# Nanobody mutations against an HPF/RaiA family protein

A phenylalanine stands out on a helical surface otherwise crowded with arginines and acidic side chains. That surface belongs to the target, a bacterial ribosome-associated protein of the HPF/RaiA family. All structures and binding outcomes here are computed predictions, and none comes from an experiment.

Target sequence: MTVELPLQIRSGDIPLTGEVEGYIRERSDRLRSFAEGITGCRVTIEAPINHHQKGGPYAVSINVVLPGAQLVVNRRSDANLHAAIRQAFDAVARQLEDHVRRVRGQVKVEVAPPHGRISRLFPEDGYGFITSDDNREVYFHRNSVLAPGFDSLELGQEVRYAEEAGDRGPQASTVTPVKAQR

Starting nanobody: EVQLQASGGGFVQPGGSLRLSCAASGYTRILQYVGWFRQAPGKEREFVSAIDWLDPDYTYYADSVKGRFTISRDNSKNTVYLQMNSLRAEDTATYYCAPAIDSDDYSFRPLEDYWGQGTQVTVSS

Structure prediction before any mutation:
């Protein structure tokens, strides 16, 4: 029995046509060519900066869950929604195939959570920016920073973060400082 | 399980044309890309062309064949074609089609478990 891959689509207020939803389903189902044990696939679609306006840029992120692993494709953007979806699925297929190849090659390799470095801080205003390893900038507010807190952050410090759509582009919903000794 | 079978090879003079076919059978819903690869005697297999199975307007070519080769898919059939024009002696090889994956920056490689038999293309005067 072949069961459809567990799929969630989060698009906020963006209405998706049946054609677009079907396209996402077809792309997600094809991920099974790499692994039998996919237990979840979440596709997040973010609106253009002018909410509900067609014509992009759209951003698509994908989270795929396997036993013992989680693969995350951070944001792929394109003016065309179809293209953004395609690019995101190409990226996650690559990560999934790489993951499976490493598992077959002996040593289990945990997929690292998204992370970056503090590139700008505005302590008096209570916000800052994270530059990801692929040179994207992600906004964060002091209220998103976990212990020991925003006031402990320094320029260049490594952090882990959870990215989400914001009104003015990508933002971190949580920021976790990488633990420094002492 | 999916199977890909290449056919359509033959002998041709330099400057000539051939059209290769790759017939897909079985569970084609697992295909991401279908690629053409070739291997000349004494050489490693190399990438020739790839097409997105679900969205066949997206096509890719090795630099050595751009402008001469065209990959396409018949939407009503499970068949991928490689139209080869302006053939040269260095195009002589056994041609294979296989499920493919973009490994980085549209640098395609075959999935290791999905090889079929090849079809011979010989370009000689």
């Amino acid at each position: 029995m072949t069961v459809e891959l567990p799929l969630q689509i989060r698009s906020g207020d963006i209405p998706l046509t049946g054609e677009v939803e079907g396209y996402i389903r077809e792309r997600s189902d094809r991920l099974r060519s790499f692994a039998e044990g996919i237990t979840g696939c979440r596709v997040t679609i973010e609106a253009p900066i002018n909410h509900h306006q067609k014509g992009g840029p759209y951003a698509v992120s994908i989270n795929v869950v396997l036993p013992g692993a989680q693969l995350v494709v951070n944001r792929r953007s394109d003016a065309n929604l179809h293209a953004a979806i395609r690019q995101a699925f190409d990226a996650v297929a690559r990560q999934l195939e790489d993951h499976v190849r490493r598992v077959r090659g002996q040593v289990k390799v945990e997929v690292a959570p998204p992370h970056g470095r503090i590139s700008r801080l505005f302590p008096e205003d209570g916000y800052g920016f994270i530059t990801s390893d692929d040179n994207r900038e992600v906004y964060f507010h002091r209220n998103s920073v976990l212990a020991p807190g925003f006031d402990s952050l320094e320029l260049g410090q490594e952090v882990r973060y959870a990215e989400e759509a914001g009104d003015r582009g990508p933002q971190a919903s949580t920021v976790t400082p990488v633990k420094a000794q002492r | 399980e999916v199977q890909l079978q290449a056919s359509g090879g033959g002998f041709v003079q330099p400057g000539g044309s051939l059209r290769l076919s790759c017939a897909a059978s079985g569970y084609t819903r697992i295909l991401q890309y279908v690629g053409w690869f070739r291997q000349a005697p004494g050489k490693e297999r190399e990438f020739v062309s790839a097409i997105d199975w679900l969205d066949p307007d997206y096509t890719y070519y090795a630099d050595s064949v751009k402008g001469r080769f065209t990959i396409s898919r018949d939407n009503s059939k499970n068949t991928v074609y490689l139209q080869m024009n302006s053939l040269r002696a260095e195009d002589t090889a056994t041609y294979y089609c296989a499920p493919a994956i973009d490994s980085d920056d549209y640098s395609f490689r075959p999935l290791e478990d999905y090889w079929g038999q090849g079809t011979q293309v010989t370009v000689s005067s």

Numbering runs sequentially along each chain, not by an antibody scheme, making that phenylalanine target F34. Each design mutates the parent sequence, meaning the best binder so far. CDR1, CDR2 and CDR3 are the nanobody's binding loops.

## Y33S and Y106W

Q: What happens when Y33S in CDR1 is paired with Y106W in CDR3?

A: The design is predicted to bind far more weakly. Binder Y33 hydrogen-bonds to target R86 and D90 and rests against D90, while binder Y106 only grazes them. The mutant cannot be placed reliably. Losing the Y33 bonds is a plausible cause, but this design does not separate the mutations.

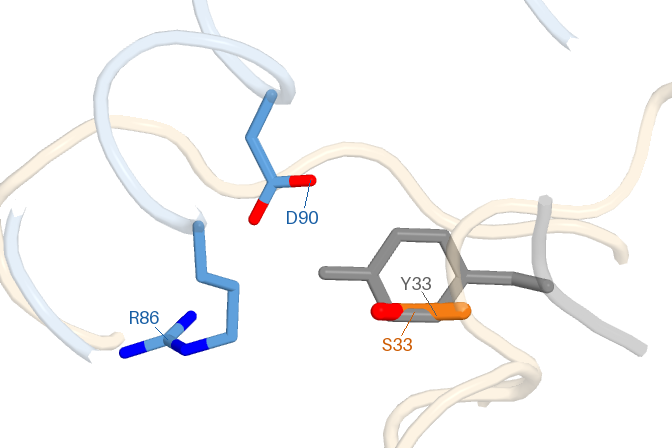
Y33S near target R86 and D90, with the old side chain gray, the new one orange and target residues blue. These views use one predicted model apiece and draw its polar contacts as dashes; a bond that most other predictions lack is treated as absent in the text.

## D104Y

Q: How does D104Y, an aromatic ring for an acid in CDR3, affect binding?

A: Predicted binding stays about the same, and the parent sequence stands. Binder D104 only brushes target R94, and tyrosine finds no lasting contact, so little is lost or gained.

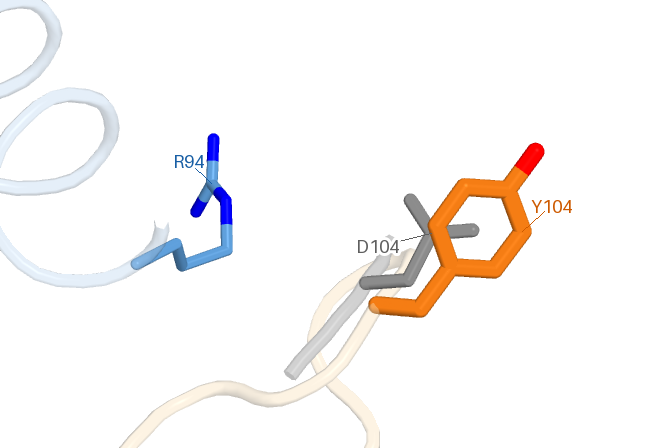
D104Y beside target R94.

## D55E

Q: What does lengthening a CDR2 acid with D55E do?

A: This design is predicted to bind more tightly and becomes the parent sequence. Binder D55 hardly reaches target Y23, R27, H82 and R86. Glutamate forms salt bridges with both arginines, hydrogen-bonds to Y23 and H82, and lies against Y23. Its extra methylene probably brings the negative charge within reach of this basic patch. Elsewhere, binder R109 gains a salt bridge to target D98.

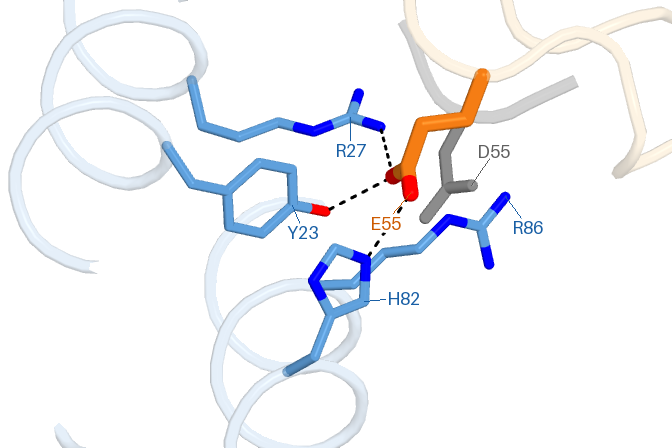
D55E among target Y23, R27, H82 and R86.

## Y33N and D52Y

Q: How do Y33N in CDR1 and D52Y in CDR2 fare together?

A: They are predicted to make the nanobody bind far more weakly, with no dependable pose. The pair removes both the tyrosine that bonds to target R86 and D90 and the aspartate that forms salt bridges with target R27 and R86. Either loss could be responsible.

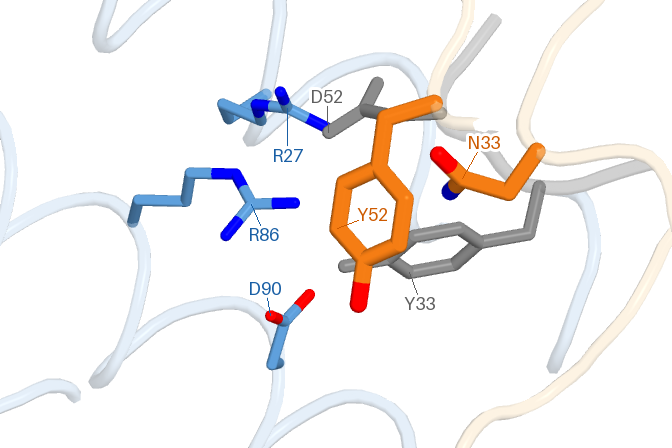
Y33N and D52Y laid onto the parent's pose, with target R27, R86 and D90.

## Q32K

Q: What follows from adding a positive charge to CDR1 with Q32K?

A: Much weaker binding is predicted. Binder Q32 sits against target F34, whereas the lysine design has no trustworthy placement. Target R27, R30 and R86 are nearby, so charge repulsion is a reasonable inference.

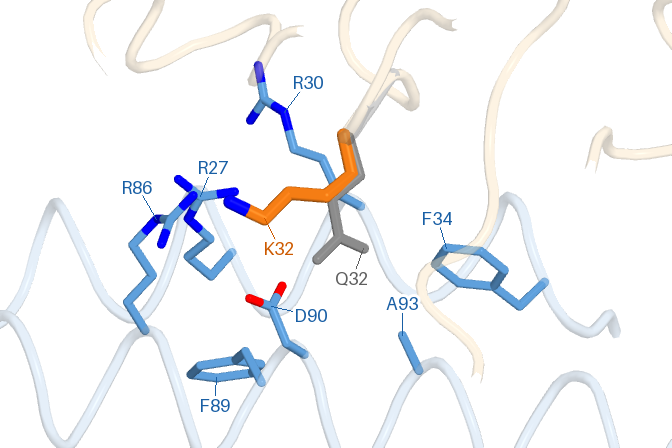
Q32K laid onto the parent's pose, with target R27, R30, F34, R86 and D90.

## S103G

Q: Does removing a CDR3 side chain with S103G matter?

A: The design is predicted to bind about as tightly as the parent sequence, which is kept. Serine and glycine both merely skim target R94, suggesting that the hydroxyl contributes little.

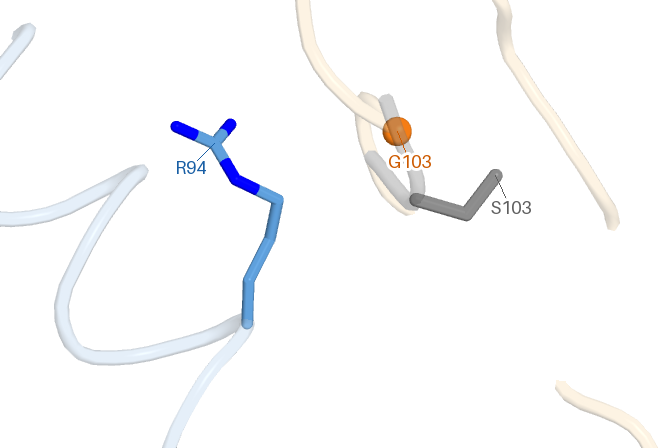
S103G beside target R94.

## Y33N

Q: What does the CDR1 mutation Y33N do alone?

A: It is enough to make predicted binding far weaker, and no reliable pose emerges. Asparagine can form hydrogen bonds, but it is probably too short to replace tyrosine's bonds to target R86 and D90, and it has no ring to lay against D90.

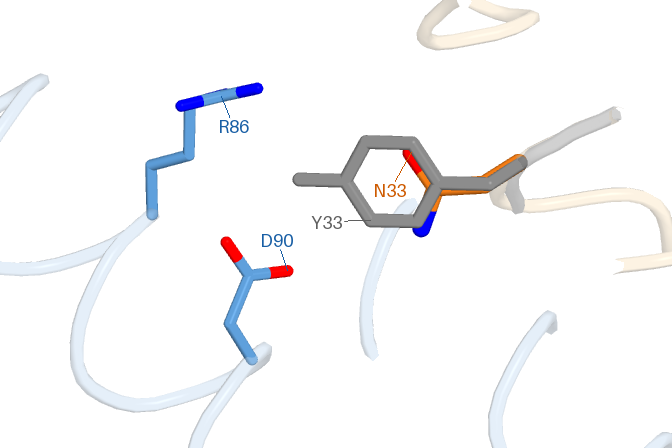
Y33N laid onto the parent's pose, with target R86 and D90.

## I101D

Q: How does the binder respond to I101D in CDR3?

A: It is predicted to bind far more weakly. Binder I101 nestles against target F34 and E97, while the mutant's placement is uncertain. Aspartate likely suits neither neighbour, offering little nonpolar surface to the ring and a like charge to the glutamate.

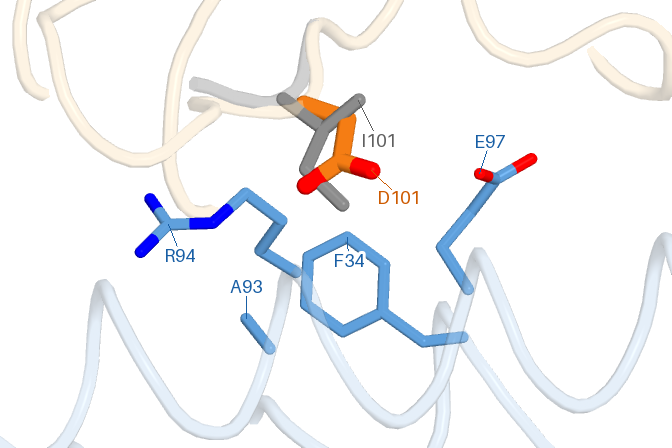
I101D laid onto the parent's pose, with target F34, A93, R94 and E97.

## Y27L and E112H

Q: What comes of combining Y27L in CDR1 with E112H in CDR3?

A: Tighter binding is predicted, so both join D55E in the parent sequence. Binder Y27 hydrogen-bonds to target R32 in the starting design but has no stable contact by this stage, and neither does leucine. At binder position 112, a salt bridge to target R104 gives way to histidine packing against target F34 and hydrogen-bonding to the backbone of target S33. These contacts make E112H the likelier contributor, though neither mutation is tested alone.

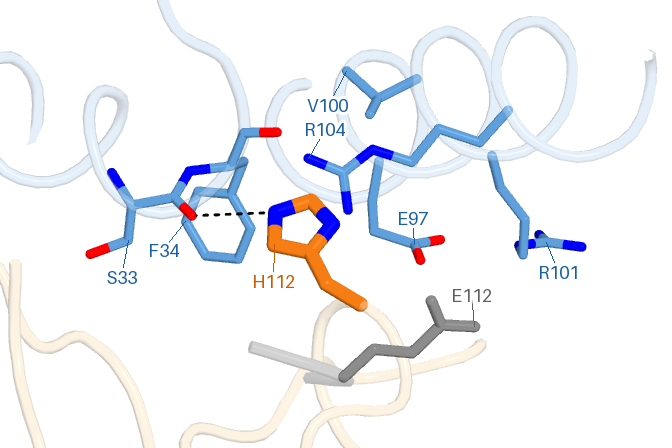
E112H with target S33, F34, E97, V100, R101 and R104.

## I30G

Q: What is the effect of trimming CDR1 with I30G?

A: The design is predicted to bind more weakly. Glycine keeps the backbone hydrogen bond to target S33 but loses isoleucine's packing against target R32. That loss, perhaps with a more flexible loop, may explain the decline.

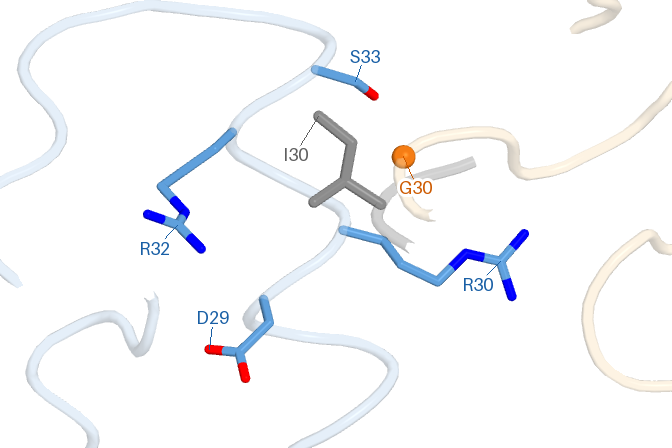
I30G near target D29, R30, R32 and S33.

## D104Q and Y106K

Q: What changes when CDR3 takes both D104Q and Y106K?

A: Predicted binding is essentially unchanged, and neither is carried forward. Binder position 104 has no persistent contact before or after. Binder Y106 lightly touches target R86 and D90, whereas lysine forms a salt bridge with D90 but sits close to the positive R86. Attraction and repulsion may cancel.

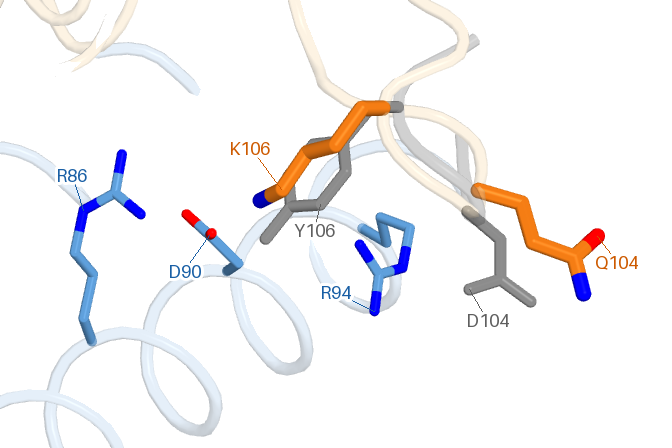
Y106K and D104Q with target R86, D90 and R94.

## Y33M

Q: How does a long, nonpolar side chain perform in CDR1 with Y33M?

A: The nanobody is predicted to bind more weakly. Methionine makes no steady contact in place of tyrosine's bonds to target R86 and D90. Binder Q32 also loses the hydrogen bond to target D90 that it has in the current parent sequence. Like serine and asparagine, methionine lacks tyrosine's combination of reach, ring and hydroxyl, which this position seems to need.

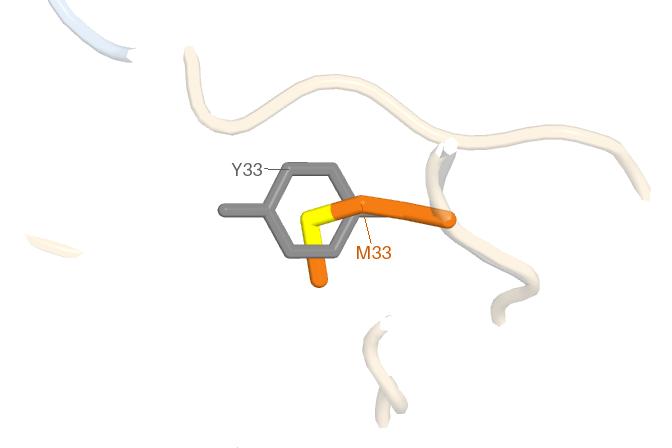
Y33M with the old binder laid onto the new pose and no target residue close enough to draw.

## L54I

Q: What happens when L54I swaps a CDR2 leucine for its isomer?

A: Predicted binding weakens sharply. Both residues pack against target Y23, E26, R27 and R30, so the local contacts do not explain it. Elsewhere, target R86 loses its hydrogen bond to binder Y33 and its salt bridge to binder D52. Binder Q32 gains contact with target R30 but loses its bond to target D90. Isoleucine branches closer to the backbone, which may shift the binder enough to disturb this network.

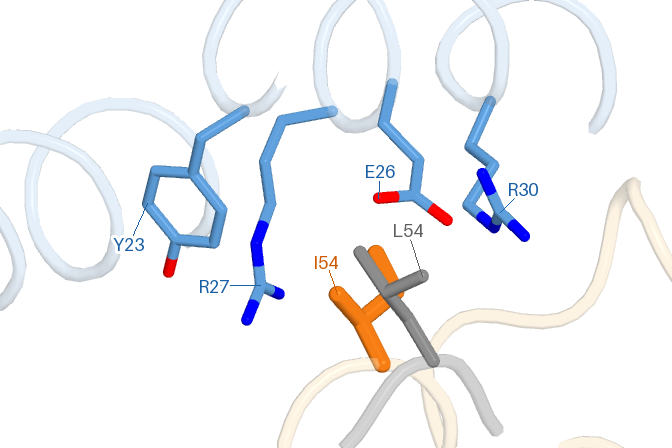
L54I against target Y23, E26, R27 and R30.

## D52W

Q: What does D52W, a tryptophan in CDR2, do to binding?

A: This design is predicted to bind far more weakly and has no well-defined pose. Tryptophan cannot reproduce the salt bridges from binder D52 to target R27 and R86, and its bulk may also crowd the interface.

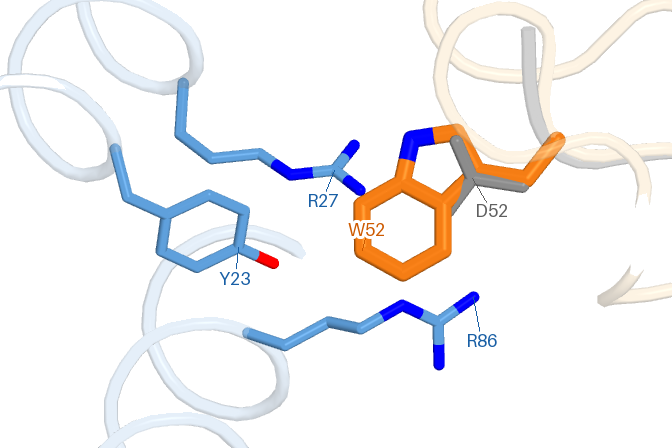
D52W laid onto the parent's pose, with target Y23, R27 and R86.

## Q32F

Q: How does an aromatic ring fare in CDR1 with Q32F?

A: Predicted binding holds roughly level, so the parent sequence keeps glutamine. Binder Q32 touches target F34 and hydrogen-bonds to target D90. Phenylalanine gives up that bond but packs against target R27, R30, F34 and F89, apparently an even trade. Tolerance of this large ring suggests that charge, more than size, underlies the Q32K result.

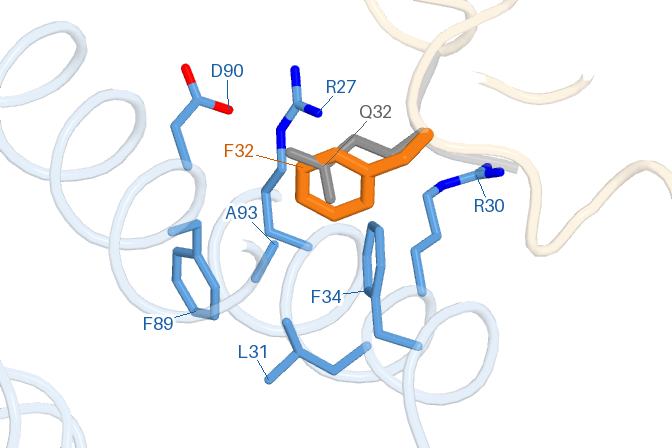
Q32F among target R27, R30, F34, F89 and D90.

## L31D

Q: What results from placing an acid in CDR1 with L31D?

A: The design is predicted to bind much more weakly. Binder L31 makes a backbone hydrogen bond to target R30. Aspartate instead forms a salt bridge with R30, hydrogen-bonds to target S33 and packs against both. Binder H112 also gains a backbone hydrogen bond to target E97, and binder D113 a salt bridge to target R101.

However, binder R29 loses its backbone bond to target R30, binder D52 its salt bridge to target R27, and binder L54 its packing against target Y23. The new contacts seem to come with a shift that sacrifices more valuable ones.

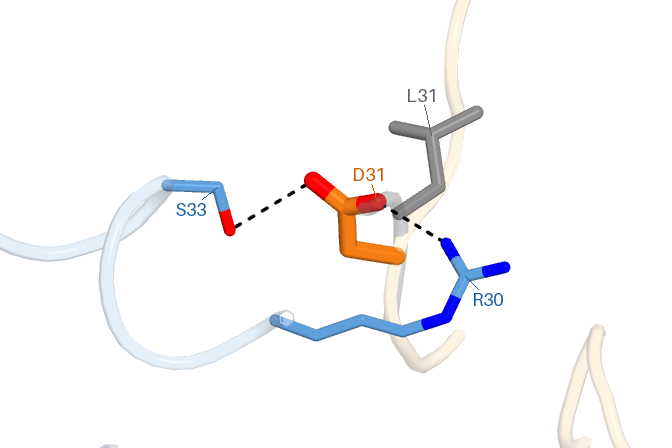
L31D beside target R30 and S33.

## D55E, Y27L and E112H together

The best design overall carries these three mutations and is predicted to bind far more tightly than the starting nanobody, although confidence in its modelled interface is only moderate.

Final sequence: EVQLQASGGGFVQPGGSLRLSCAASGLTRILQYVGWFRQAPGKEREFVSAIDWLEPDYTYYADSVKGRFTISRDNSKNTVYLQMNSLRAEDTATYYCAPAIDSDDYSFRPLHDYWGQGTQVTVSS

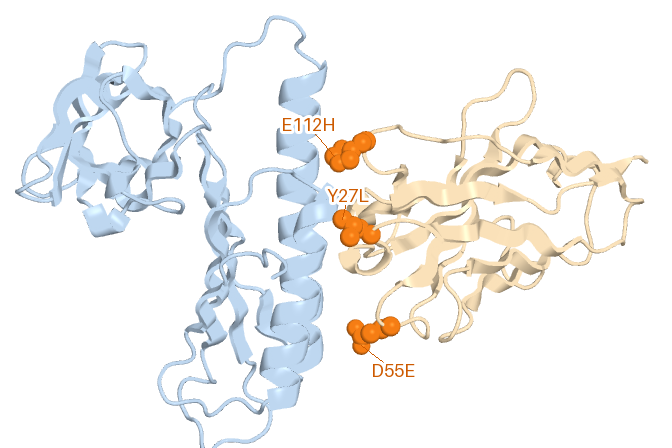
The final complex, with the target pale blue, the binder pale orange and the Y27L, D55E and E112H side chains as orange spheres.

## What this target wants from a binder

The predictions favor acids that reach target R27 and R86, namely aspartate at binder position 52 and glutamate at 55, with tyrosine at 33 spanning target R86 and D90. They also favor nonpolar packing from binder L54, I30 and I101. Target F34 is covered by binder Q32, I101, L111 and H112, though the histidine's benefit is seen only alongside Y27L.

Binder position 32 accepts glutamine or phenylalanine, and S103G, D104Y and D104Q with Y106K make little predicted difference. The predictions argue against lysine at binder position 32, aspartate at 31 or 101, a bulky aromatic at 52, glycine at 30, isoleucine at 54 and every tested replacement for Y33. Above all, they favor adding contacts while leaving the network around target R27, R86 and D90 intact.